# Fitting a nanobody to a threonyl-tRNA synthetase editing domain

The surface this nanobody covered was formed mainly by two helices and their adjoining loops, where a few hydrophobic side chains lay among asparagines, lysines and arginines. It belongs to a threonyl-tRNA synthetase editing domain-containing protein from the Microgenomates group.

Target sequence: MKGLIWNCKTVAWKNGEKLYKKKNNCLLVYICCESGDKGKQIKQTVRRIIQLNNKRYNKNKVIIFPFAHLSNNIMPGHHAKEIMLNISEMLQRTSSVSVMDFNVSKEVKIHLLPENKDVSYFSY

Starting nanobody: EVQLQASGGGLVQPGGSLRLSCAASGITVSSYIMSWYRQAPGKQREVVATIFTSGRTRYQDSVEGRFTISRDMAKNTVYLQMNSLKPEDTAVYFCNAFKEEDLDALYWGQGTQVTVSS

Structure prediction before any mutation:
Amino acid sequence: MKGLIWNCKTVAWKNGEKLYKKKNNCLLVYICCESGDKGKQIKQTVRRIIQLNNKRYNKNKVIIFPFAHLSNNIMPGHHAKEIMLNISEMLQRTSSVSVMDFNVSKEVKIHLLPENKDVSYFSY
Amino acid sequence: EVQLQASGGGLVQPGGSLRLSCAASGITVSSYIMSWYRQAPGKQREVVATIFTSGRTRYQDSVEGRFTISRDMAKNTVYLQMNSLKPEDTAVYFCNAFKEEDLDALYWGQGTQVTVSS
């Protein structure tokens, strides 16, 4: 499982619909599910996001962005969706979570905060 | 057995104040990340305030400066002082206890209703 954590001032997105969803002061988490990912990778990913947020970013909102372009060894889409929803459920224990739609073209507007080190990488 | 008992909800006019309490048993509140959540009808549950094991606090933007989370170690209780209440604060409020070292160490209290209306 691979991903990026972006500390954002604003994220806005839409799925070909005309209405944007918008969140301010949030973490944007790119997640790529890889073949062989299971409960261990899910727990490691969730723990990493919670730890970084509690110690560094301090955001109440997390947006999950399903993003298969981080690996050459990706999981099938229906399995990846199930894992992403499980990650979302676990993160909802400490945060307000939004999940972008799976397997659809999206328009995304991202405003990163100006501080250095507001992007983190993980691989599990 | 871990129990979190939330209380102190009620009906209040805009600009009023309420203090919610979350009494814990089976855990020590200083050893857990303690949070208040709220859920309005038809809306997703959202985190309102958090107190970390260190005593550091975190607030949702819409309540910062109006709400204060605190804890009393002697009573093993977490409080949410809610001042300058607005109609948009109307929701069921829940406390939880979470330990980031053990993702299965998550406990929820029963909800307490807060209603802000004239």

All structures and outcomes here were computed, not measured. Each candidate was built on the best design so far, called the reference, and compared with it. Swaps were always in the binder, and numbering runs sequentially along each chain rather than following an antibody scheme.

## F to Q at position 52, L to E at position 103

With these swaps, binding was predicted to be far poorer. In the reference, F52 in CDR2 rested against target N54, and L103 in CDR3 nestled among target K43, V46 and M90. The candidate had no reliable pose. Making two hydrophobic contacts polar was plausibly costly, though the effects could not be separated.

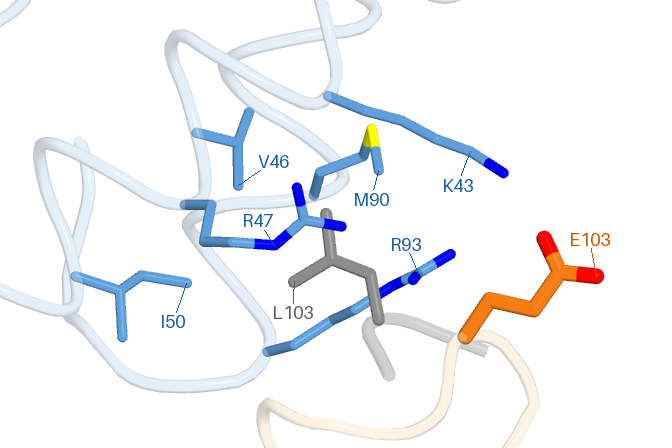
L to E at position 103, overlaid on the earlier pose, with the old side chain gray, the new one orange and target residues including K43, V46 and M90 blue. Here and below, any dashes link polar atoms that lie close in one sampled model; only those that persist from model to model count as bonds in the text.

## N to E at position 96, E to S at position 100

The computed change in binding for this CDR3 pair was a large decrease. Binder N96 had hydrogen-bonded to the backbone of target R93, and binder E100 to target N54. Serine may have been too short to reach, but no trustworthy pose emerged to check that.

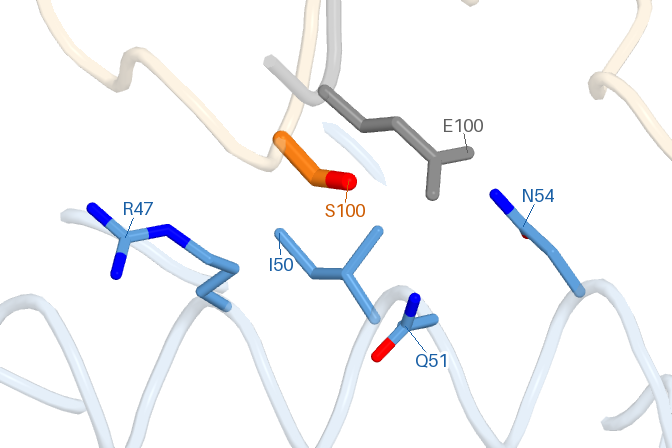
E to S at position 100, near target I50, Q51 and N54.

## L to Y at position 103, L to V at position 106

Relative to the reference, these swaps greatly weakened the predicted association. Binder L103 had occupied the patch around target V46, while L106 leaned on target R93. The candidate could not be placed with confidence, so crowding by the larger tyrosine remained a guess.

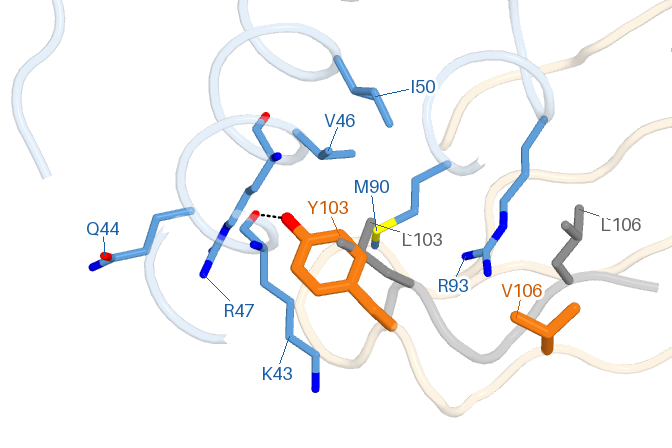
L to Y at position 103 and L to V at position 106, near target V46, M90 and R93.

## R to N at position 58, L to A at position 106

As a result of these swaps, predicted affinity increased, and both entered the reference. In CDR2, binder residue 58 gave up its contacts with target N54 and N58 but still touched target N60. The alanine at 106 lost hold of target R93.

The pose also shifted. Binder T53 and S54 gained hydrogen bonds to target N54, and framework V47 met target R93, while framework Y37 let go of target T94 and S95. The new seating may have outweighed the losses.

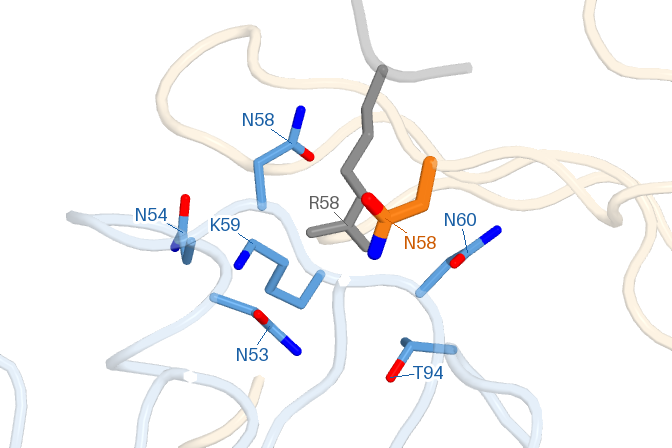
R to N at position 58, near target N54, N58 and N60.

## F to G at position 98, E to L at position 101

With this pair, binding was expected to be much poorer. Binder F98 had pressed against target I50, R93 and T94, whereas E101 only grazed target R47. Losing the ring seemed the likelier cause, although neither swap was tested alone and no dependable pose emerged.

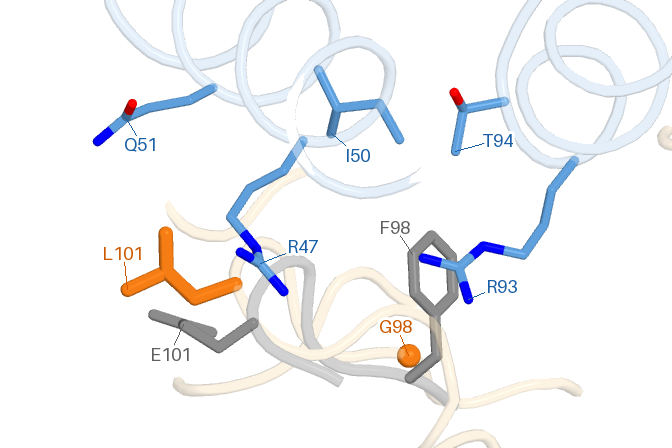
F to G at position 98 and E to L at position 101, near target R47, I50, R93 and T94.

## E to D at position 101

The predicted change in binding was negligible, and the reference stayed. Glutamate had brushed target R47, and aspartate brushed target R47 and Q51, keeping the same charge at a marginal contact.

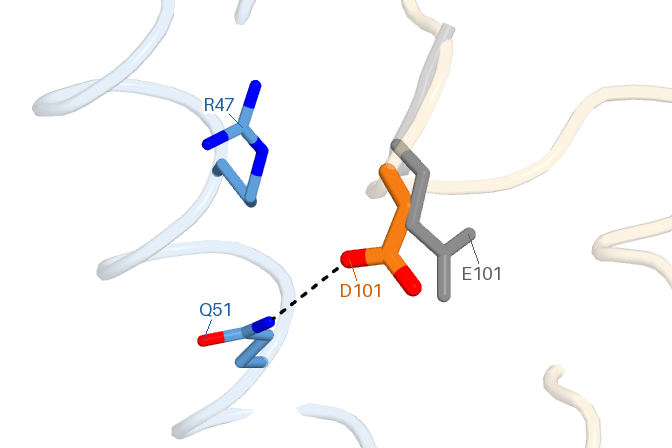
E to D at position 101, near target R47 and Q51.

## R to N at position 56

Relative to the reference, this CDR2 swap strengthened the modelled association and was kept. Arginine had bonded to the backbone of target N54 and touched target K55 and N58. Asparagine retained only the last of these, so the contacts did not explain the gain.

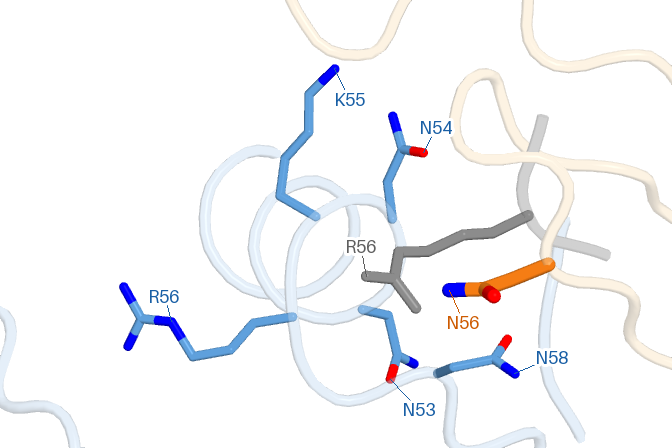
R to N at position 56, near target N54, K55 and N58.

## T to K at position 50, E to F at position 100

As a result of these swaps, predicted affinity fell sharply. Binder T50 had sat against target T94, while E100 lay along target I50 and Q51 and hydrogen-bonded to target N54. Phenylalanine's ring cannot make that bond, and lysine may have suited the positively charged surface poorly, but there was no reliable pose to inspect.

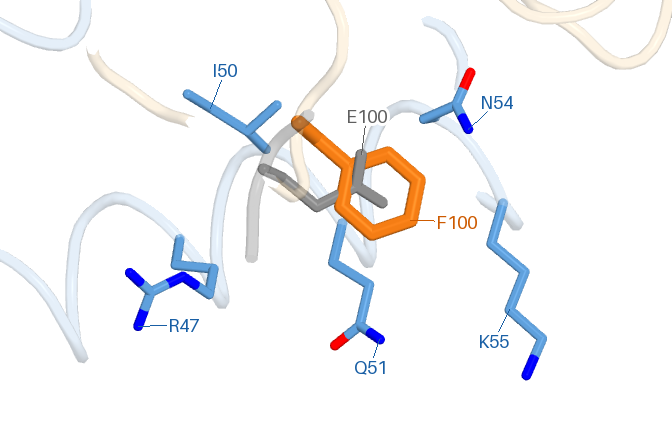
E to F at position 100, near target I50, Q51 and N54.

## N to R at position 56, K to E at position 99

With these swaps, binding was predicted to be poorer. Binder residue 56 touched target N58 either way, and residue 99 had no lasting target contact in either form. The contacts left the decline unexplained.

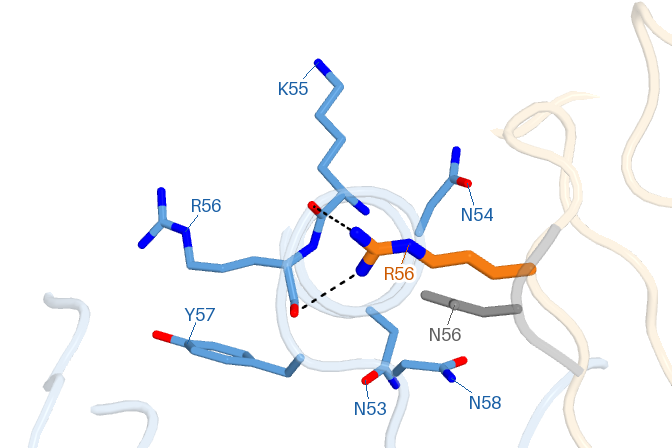
N to R at position 56, near target N54, K55 and N58.

## S to H at position 54

The computed change in binding was a decrease. This CDR2 serine had been tied to target N54 by hydrogen bonds involving both backbone and side chain. Histidine lay against target K55 instead. A new backbone bond from binder E100 to target R47 apparently did not make up for the lost network.

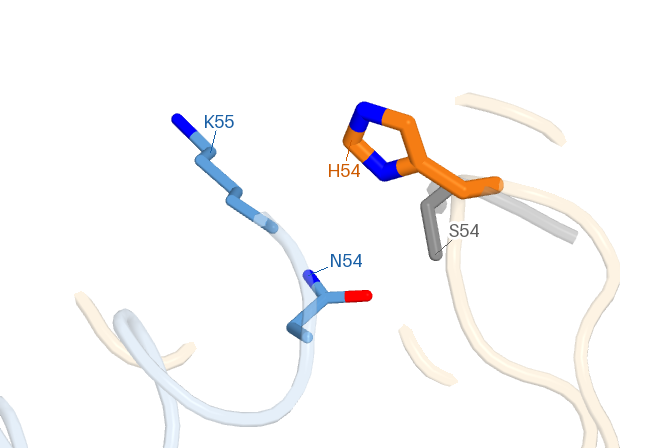
S to H at position 54, near target N54 and K55.

## A to L at position 106

Relative to the reference, restoring leucine strengthened the predicted association, and it was carried forward. It reached target R93, which alanine had not, although binder L103 lost touch with target M90. This suggested that the earlier paired gain had come from position 58.

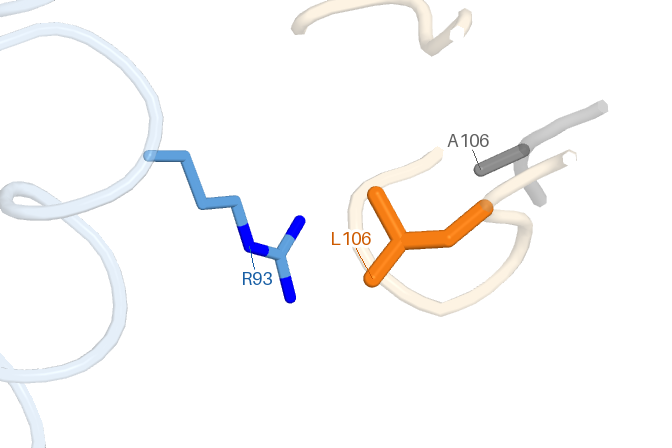
A to L at position 106, near target R93.

## S to D at position 31, N to K at position 56

As a result of this pair, modelled affinity decreased. Residue 31 in CDR1 made no steady contact before or after. Lysine at 56 still touched target N58 but lacked asparagine's hydrogen bond to the backbone of target N54, a possible source of the loss.

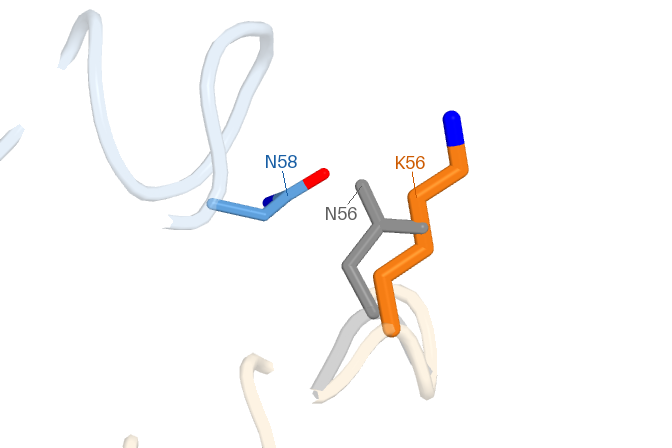
N to K at position 56, near target N58, with the old binder overlaid on the new pose.

## F to W at position 52, S to W at position 54

With two tryptophans added to CDR2, binding was expected to be far poorer. Binder residue 52 stayed against target N53 and N54 but traded target T94 for N58. Binder W54 only skimmed target N54 and K55, without serine's hydrogen bonds. Framework contacts rearranged, and binder T50 and N56 also lost interactions, suggesting too much bulk for this close fit.

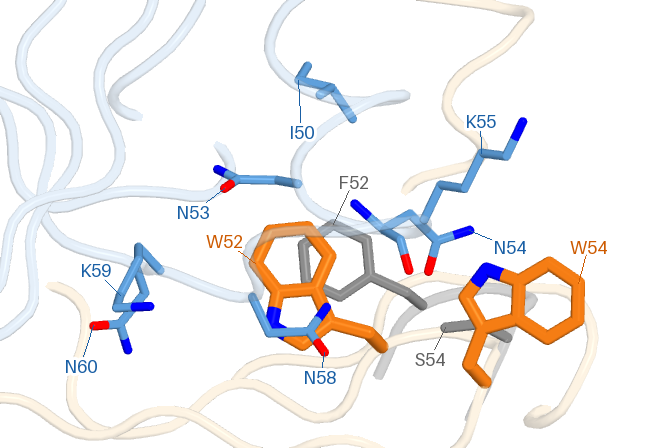
F to W at position 52 and S to W at position 54, near target N53, N54, K55 and N58.

## N to F at position 58, F to V at position 98

The predicted change in binding was a steep decrease. Binder F58 spread beyond target N60 onto T94, S95 and S96, but valine at 98 lost the ring's hold on target I50, R93 and T94. Backbone hydrogen bonds from binder T57 and Y59 disappeared too. Extra packing in one place seemingly could not repay these losses.

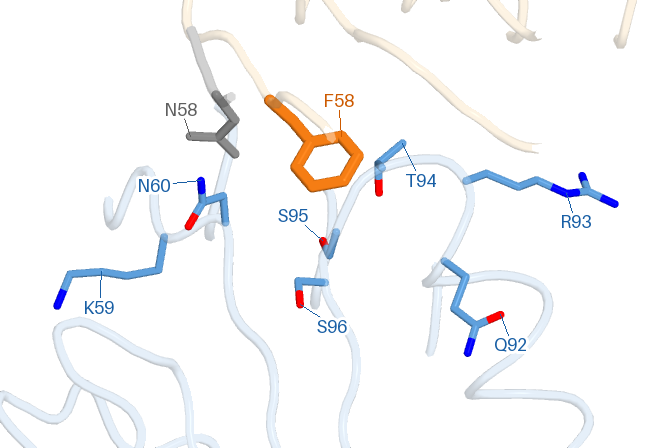
N to F at position 58, near target N60, T94, S95 and S96.

## N to R at position 56, A to T at position 105

Relative to the reference, these swaps strengthened the computed association, and both were kept. Arginine preserved asparagine's contacts with target N54 and N58, and added packing and backbone hydrogen bonds at target K55 and R56. Residue 105 in CDR3 had no steady target contact in either form. Arginine's reach may have helped, but it had fared worse than asparagine earlier, so any benefit probably depended on its surroundings, perhaps including T105.

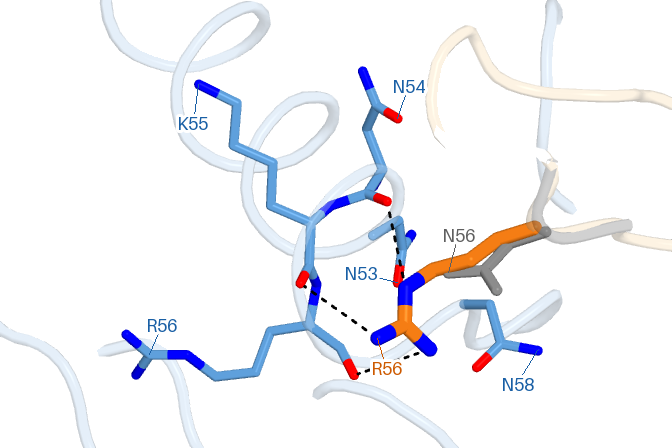
N to R at position 56, near target N54, K55, R56 and N58.

## E to D at position 101, revisited

After this swap, predicted affinity roughly held, and the reference kept glutamate. Both acids rested against target R47, so their length appeared to matter little.

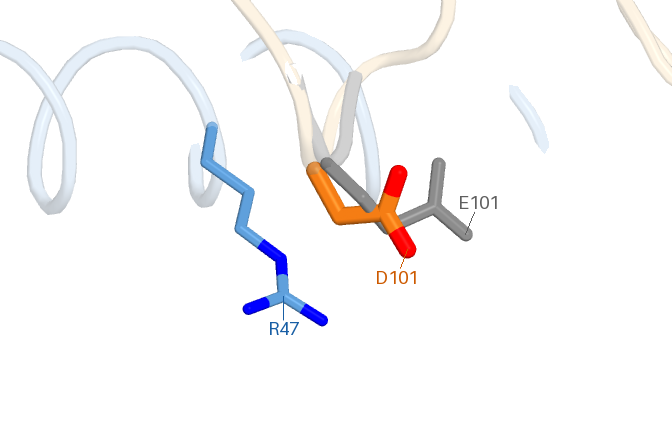
E to D at position 101, near target R47.

## S to E at position 35, E to Y at position 100

With these swaps, binding was predicted to be much poorer. Binder S35 had only grazed target R93, while E100 had engaged target I50, Q51 and N54. No convincing pose emerged. This matched the other replacements of E100, though each came with a second swap.

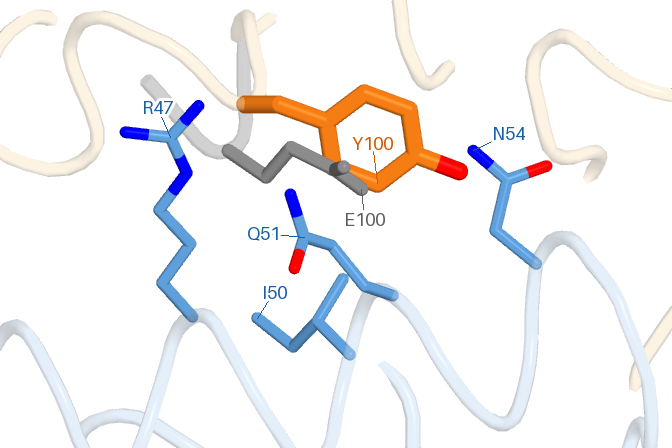
E to Y at position 100, overlaid on the earlier pose, near target I50, Q51 and N54.

## F to W at position 98

The computed change in binding was a large decrease. Tryptophan touched target I50, R93 and T94 just as phenylalanine had. Over in CDR2, however, F52 lost target N53, and T53 and S54 each lost a hydrogen bond to target N54. The larger ring may have nudged that loop out of place.

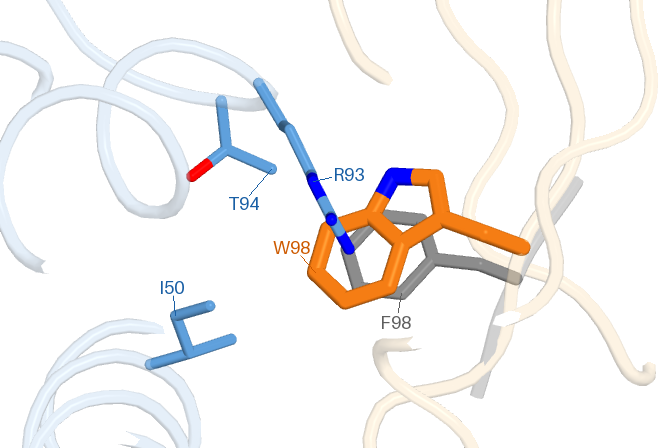
F to W at position 98, near target I50, R93 and T94.

## What this target wants from a binder

The best design came from pairing N to R at position 56 with A to T at position 105. After reversions, it differed from the start only by R to N at position 58 and A to T at position 105. Its predicted binding was far better than the start's, with a confidently modelled interface.

Final nanobody: EVQLQASGGGLVQPGGSLRLSCAASGITVSSYIMSWYRQAPGKQREVVATIFTSGRTNYQDSVEGRFTISRDMAKNTVYLQMNSLKPEDTAVYFCNAFKEEDLDTLYWGQGTQVTVSS

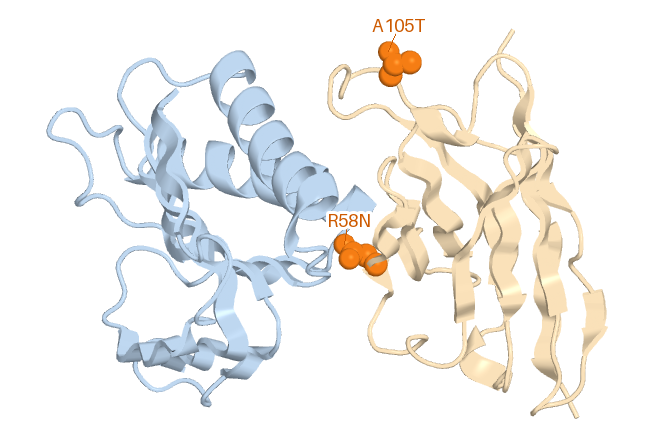
The final complex, with the target pale blue, the binder pale orange and the changed side chains at positions 58 and 105 as orange spheres.

In CDR3, the predictions favored phenylalanine at 98 against target I50, R93 and T94, leucine at 103 beside target K43 and V46, and leucine at 106 on target R93. Acidic residues flanked this packing: binder E100 bonded to target N54, the untested D104 formed a salt bridge with target K43, and position 101 accepted either acid.

In CDR2, they favored F52, T53 and a small serine at 54 gathered around target N54, with asparagine at 58 beside target N60. Position 56 suited arginine or asparagine, depending on context.

The predictions disfavored resizing the side chain at 98, adding bulk at 54, and every paired swap that removed binder E100 or L103.